# Tuning a helical minibinder against a hemerythrin HHE domain

The target is a hemerythrin HHE cation binding domain-containing protein from Cyanophyceae.

Target sequence: MSMQISDRHLPITNSTLRTLIAELGEECLKVQGLIEQFQLPSLTANQQAEILAELLSSAVHLHTHCDDEFQELISEAMEKLPDD

Starting design: NLEEEKRQFIYQAEILEFIIEELLELAEENGLGEVTRIEVRRAAKEARDIKAIIKQSDASAVGIIMMRALLKALEAYVEEVIRLIEEEEEEEQQ

Structure prediction before any mutation:
Amino acid sequence: MSMQISDRHLPITNSTLRTLIAELGEECLKVQGLIEQFQLPSLTANQQAEILAELLSSAVHLHTHCDDEFQELISEAMEKLPDD
Amino acid sequence: NLEEEKRQFIYQAEILEFIIEELLELAEENGLGEVTRIEVRRAAKEARDIKAIIKQSDASAVGIIMMRALLKALEAYVEEVIRLIEEEEEEEQQ
């Protein structure tokens, strides 16, 4: 399916950046859920450890996701946006 | 034996690191899609970071829970990267 000509006239929105932002959003939702779980009352020590372990794995993944390359992609995309 | 479990987790991390490093070479040399190349580079960095965390961690009951969670997450990520590569290769052959 070919793209519409009007889409080609718009400032180029990096499709790679859109995909990476969506993936970041998915990871943020996981972290939000883990934070809510950790705040529940009456967690056992094992439950706390499991939630913290998952939070750590998500933190490592977020750190990797928000690397210099991601930051550069954002900066480059912003430079290509129209001022208006 | 918690120390033995830690050693097994380190070996698993090393195996995953080796696999993803081979995939990194494949992705860069064969001109795979931009998202795929980025994900392979990230998985490679994440594998090295996770291995380092495991190596620095105590072989305690809590430490084992943490190491297992990190390896499961790394394994899932490596599998996702493999799927991305396979999907691109299938599309190119069609």

The structures and binding effects here all come from prediction, with no laboratory testing.

The 94-residue binder docks through its second and third helices. On helix 2, E34, V35 and I38 cover target T16, T19 and L20, while R41, R42 and E46 make polar contacts with target H61, T64, H65, D67 and E69. On helix 3, I65, M66, A69 and L70 lie along the target from A49 to S57, and Y77 meets target H61.

Each step modifies the current lead, the best design so far. Residues are the binder's unless marked as the target's.

## Step 1: E34D/R41L/M66L/L70I

E34 hydrogen-bonds to target T16, R41 pairs with target E69, and M66 and L70 both touch target L56. With these substitutions, the modelled complex appears less stable than the starting one.

The hydrogen bond and salt bridge disappear, and although L66 keeps target L56, I70 touches only target S57. The polar losses may matter, but their share is unclear.

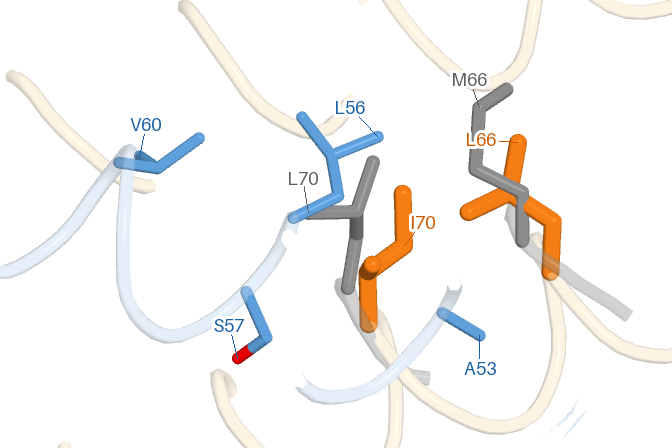
L70I and M66L near target A53, L56, S57 and V60, with old side chains gray, new ones orange and target residues blue. Throughout, dashed lines are the polar contacts of just the one model drawn; only those that persist from model to model count as bonds in the text.

## Step 2: R42H

R42 rests on target T64 and H65, hydrogen-bonding to the latter and forming a salt bridge with target D67. The variant's predicted binding is stronger, making it the current lead.

H42 keeps the packing and hydrogen-bonds to target D67, while K45 and E46 settle against target T64. A compact ring may fit here with less loss of flexibility than arginine.

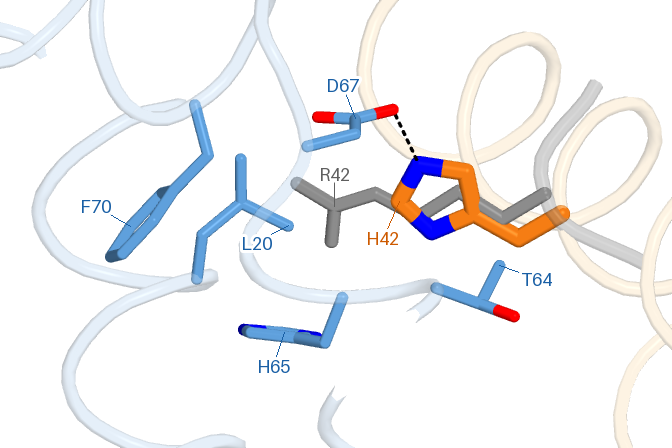
R42H beside target T64, H65 and D67.

## Step 3: I38V/K45S/E46K/I65Y

I38 touches target L20 and E69, K45 touches target T64, E46 hydrogen-bonds to target H61, and I65 lies on target A49 and E50. Against the current lead, the prediction favors the lead by a wide margin.

V38 loses target E69, S45 only grazes the surface, and Y65 shifts to target N46. K46 still bonds to target H61, but H42 loses its bond to target D67, suggesting a disturbance across several sites.

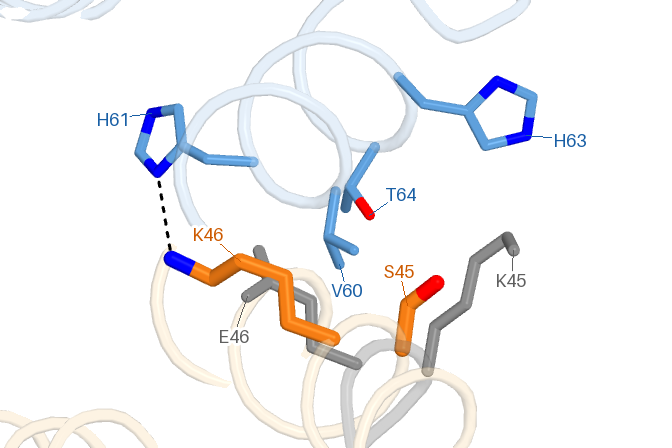
E46K and K45S near target V60, H61, H63 and T64.

## Step 4: E34Q/E46A/D49E/Y77M

E34 bonds to target T16, E46 and Y77 both engage target H61, and D49 has no lasting partner. On this prediction, the set would weaken binding.

Q34 and M77 keep their partners, and E49 reaches target V60 and H63. However, A46 cannot hydrogen-bond to target H61, and helix 3 gives up some packing, which may outweigh the gains.

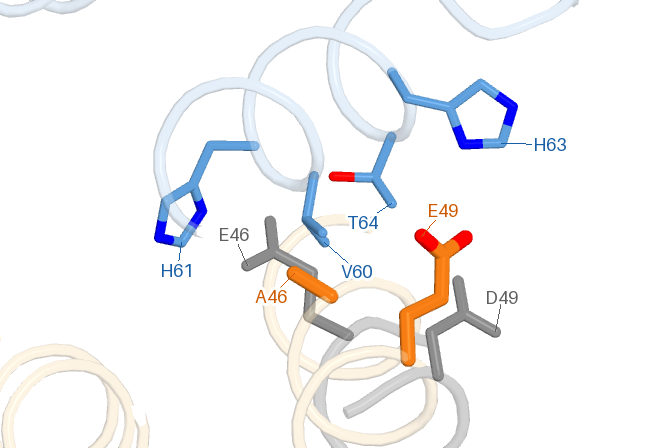
E46A and D49E near target V60, H61, H63 and T64.

## Step 5: H42T/I65N/A69K/L70W

H42 bonds to target D67, while I65, A69 and L70 line the target's A49 to S57 stretch. These substitutions greatly hurt computed binding.

T42 retains only target T64, and N65 hardly reaches target E50. K69 and W70 make contacts around target A53, but their bulk probably suits this close helix packing poorly.

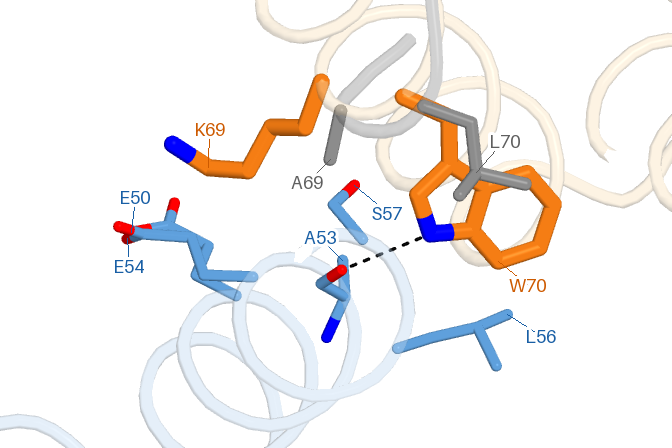
L70W and A69K against target E50, A53, L56 and S57.

## Step 6: A52E

A52 has no persistent contact with the target. With A52E, the variant is expected to match the current lead, which stays.

E52 finds no partner either, so the added charge probably sits in solvent.

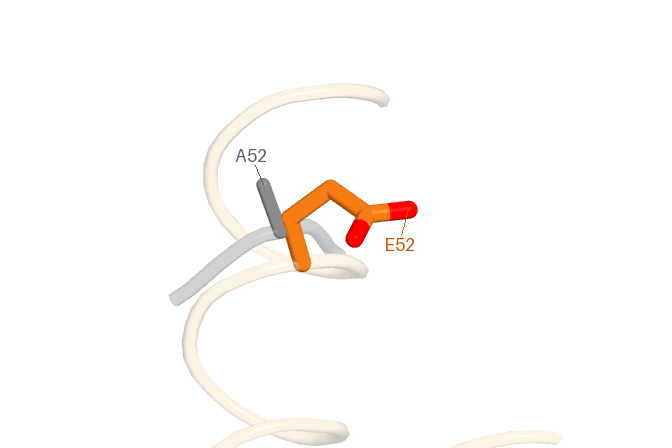
A52E, with no target residue near enough to draw.

## Step 7: R41K/E46I/D49G/Y77R

R41 pairs with target E69, E46 and Y77 contact target H61, and D49 is unengaged. The predicted complex appears far less stable than the lead's.

K41 preserves the salt bridge and R77 bonds to target H61, while I46 can only pack. Losing the E46 hydrogen bond may contribute, as may G49, since glycine tends to loosen helices.

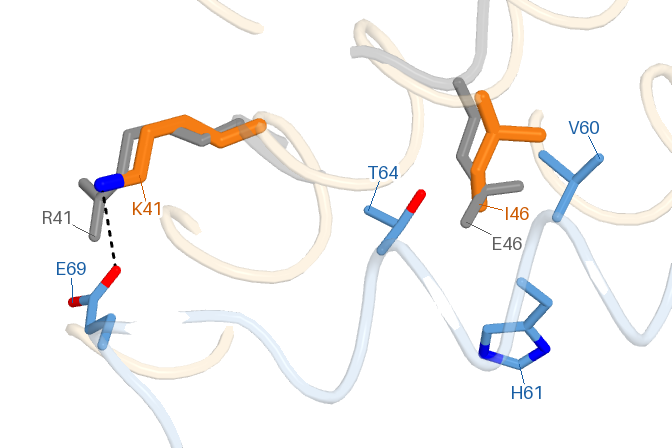
E46I and R41K with target V60, H61, T64 and E69.

## Step 8: K45R

K45 leans on target T64. The variant's modelled binding is on par with the current lead's, so it is not kept.

R45 exchanges that packing for a salt bridge with target D67, apparently an even trade. Exposed ion pairs often gain little because both partners must shed water.

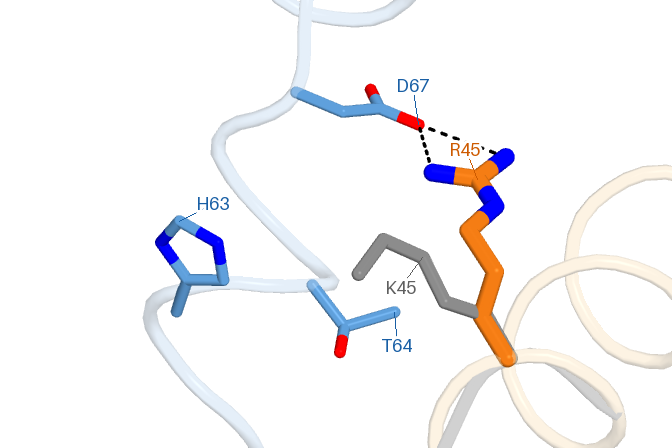
K45R near target H63, T64 and D67.

## Step 9: E39S/K72N/Y77F/R83E

E39 sits near the like-charged target E23, Y77 rests on target H61, and K72 and R83 make no regular contact. The computed comparison is a tie, and the lead is unchanged.

F77 still packs against target H61, suggesting that the tyrosine hydroxyl is dispensable. S39 removes the charge repulsion without evident benefit.

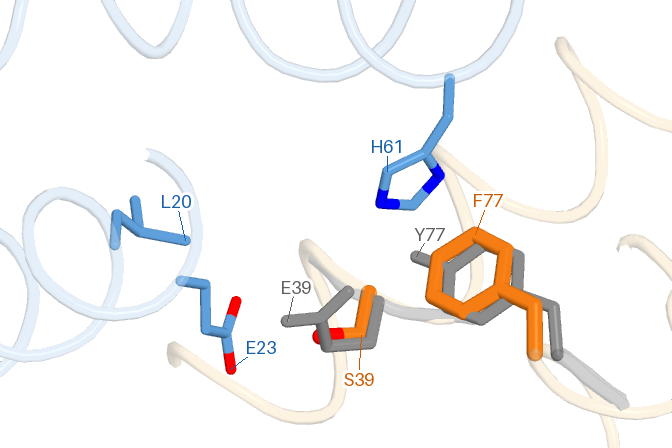
Y77F and E39S with target L20, E23 and H61.

## Step 10: I38G/H42R/K45A/E46K

I38 touches target L20 and E69, H42 and E46 bond to target D67 and H61 respectively, and K45 meets target T64. Together, the substitutions are predicted to make binding much weaker.

G38 touches nothing, R42 misses target D67, and A45 only brushes target T64, though K46 holds target H61. E34 also leaves target T16, so removing the isoleucine may unseat this end of helix 2.

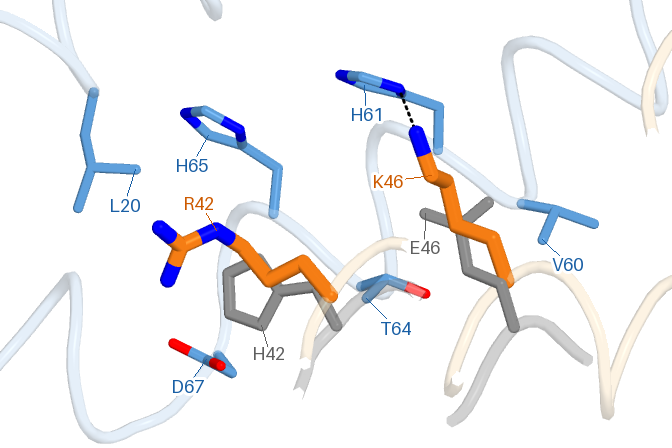
H42R and E46K among target L20, V60, H61, T64, H65 and D67.

## Step 11: K45E/I50L/I65L/Y77M

K45 touches target T64, I50 grazes target V60, I65 covers target A49 and E50, and Y77 meets target H61. This combination hurts predicted binding.

E45 keeps target T64 and L50 packs against target V60, but L65 moves to target N46 and M77 loses its partner. A69 and L70 also shed contacts, pointing to a poorer seat for helix 3.

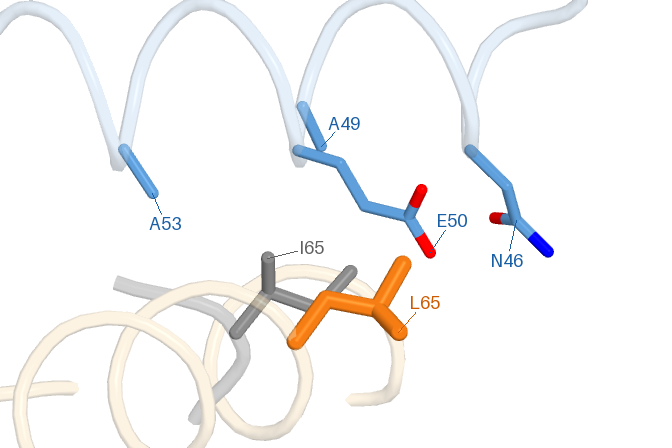
I65L near target N46, A49, E50 and A53.

## Step 12: V62A

V62 makes no sustained contact with the target. Its alanine variant is expected to bind about as well as the current lead, which is retained.

A62 is equally unengaged, which likely explains the tolerance.

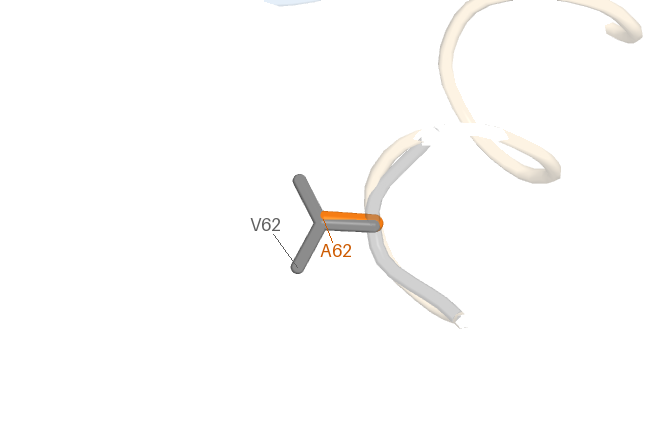
V62A, with no target residue in drawing range.

## Step 13: I38N

I38 lies against target L20 and E69. Carrying I38N, the modelled complex appears far less stable.

N38 only skims target E69, and its neighbors suffer too: E34 loses target T16 and R41 loses its salt bridge. This single substitution suggests that a hydrophobic side chain here positions the polar contacts on either side.

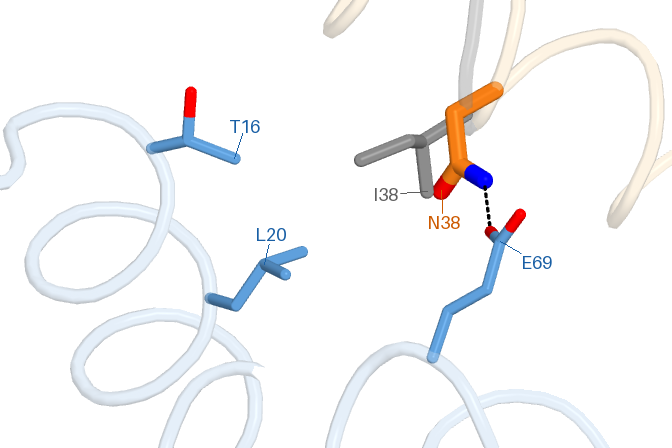
I38N near target T16, L20 and E69.

## Step 14: V35L/A44G/K45R/A73G

V35 touches target T16 and T19, K45 touches target T64, A73 grazes target S57, and A44 has no partner. Predicted binding is stronger, and this variant becomes the current lead.

L35 extends to target L20, which I38 now releases. R45 pairs with target D67, I50 meets target V60, and the glycines add no contacts. Since K45R alone was neutral, leucine's longer reach is a plausible explanation, though it is never tested separately.

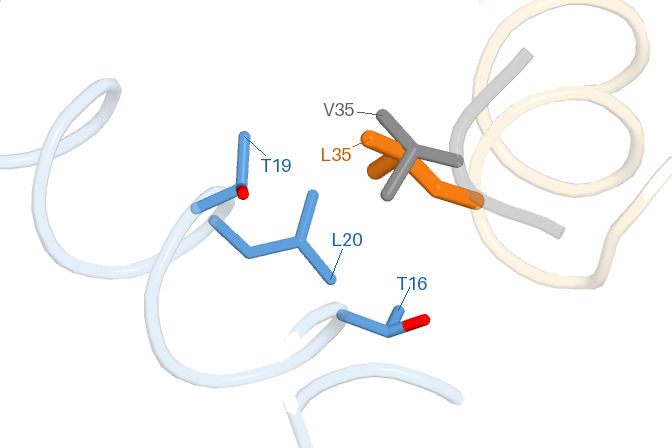
V35L against target T16, T19 and L20.

## Step 15: E39Q/R45H/E46Q/Y77R

E39 is near target E23, R45 pairs with target D67, and E46 and Y77 engage target H61. In the computed comparison, the advantage goes to the current lead.

Q39 gains a hydrogen bond to target E23, but H45 loses the salt bridge, Q46 only packs, and R77 leaves target H61. The weaker hold on that histidine may be the main cost.

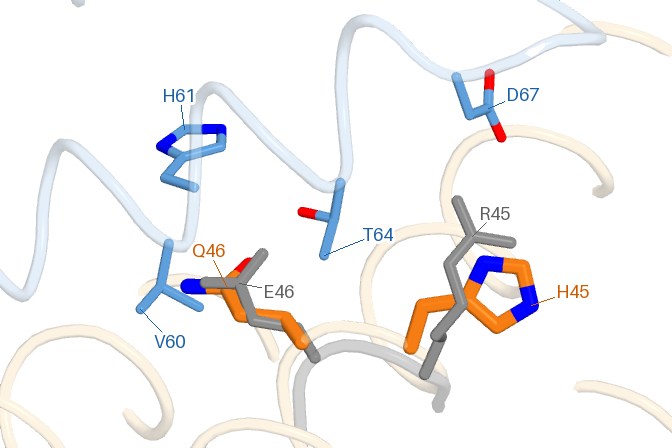
E46Q and R45H near target V60, H61, T64 and D67.

## Step 16: E39G/R41H/E46H/Y77S

E39 neighbors target E23, R41 pairs with target E69, and E46 and Y77 flank target H61. On this prediction, the substitutions would weaken binding.

G39 and H41 have no stable partners, though R37 takes over the pairing with target E69. H46 packs without hydrogen-bonding and S77 scarcely reaches target H61, again suggesting that this histidine needs close partners.

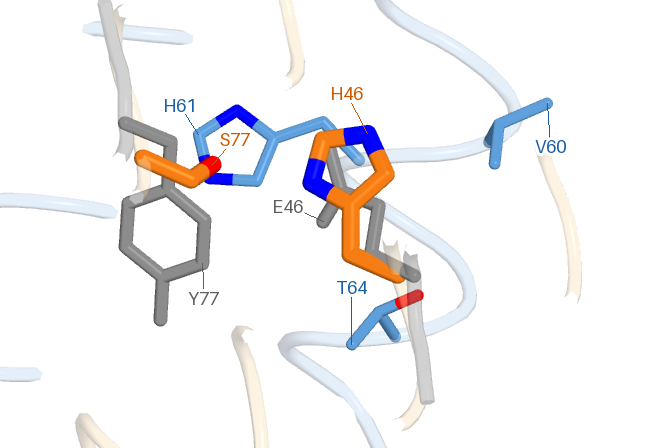
E46H and Y77S near target V60, H61 and T64.

## The resulting design

The best design comes from step 14 and carries V35L/R42H/A44G/K45R/A73G. It is predicted to bind far better than the start, with a confidently modelled interface.

Final sequence: NLEEEKRQFIYQAEILEFIIEELLELAEENGLGELTRIEVRHAGREARDIKAIIKQSDASAVGIIMMRALLKGLEAYVEEVIRLIEEEEEEEQQ

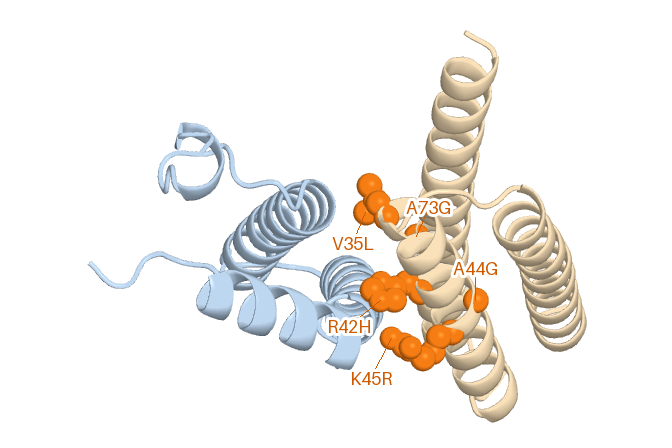
The final complex, with the target pale blue, the binder pale orange and side chains that differ from the start as orange spheres.

## What this target wants

The predictions favor hydrophobic side chains over target T16, T19 and L20, namely L35 and I38, with E34 and R41 making polar contacts alongside. They prefer histidine to arginine at 42, beside target T64, H65 and D67, and accept either lysine or arginine at 45. Single substitutions support the choices at 38, 42 and 45; the other interface preferences are inferred from combinations.

Around target H61, the predictions favor glutamate at 46 and an aromatic ring at 77. Every variant replacing E46 fares worse, even those keeping the hydrogen bond. Along helix 3, they favor nonpolar I65, M66 and L70 with a small A69. Positions 52 and 62 tolerate the substitutions tried.

The main things to avoid appear to be a small or polar residue at 38, added bulk at 69 and 70, and new contacts bought at the expense of those with target H61.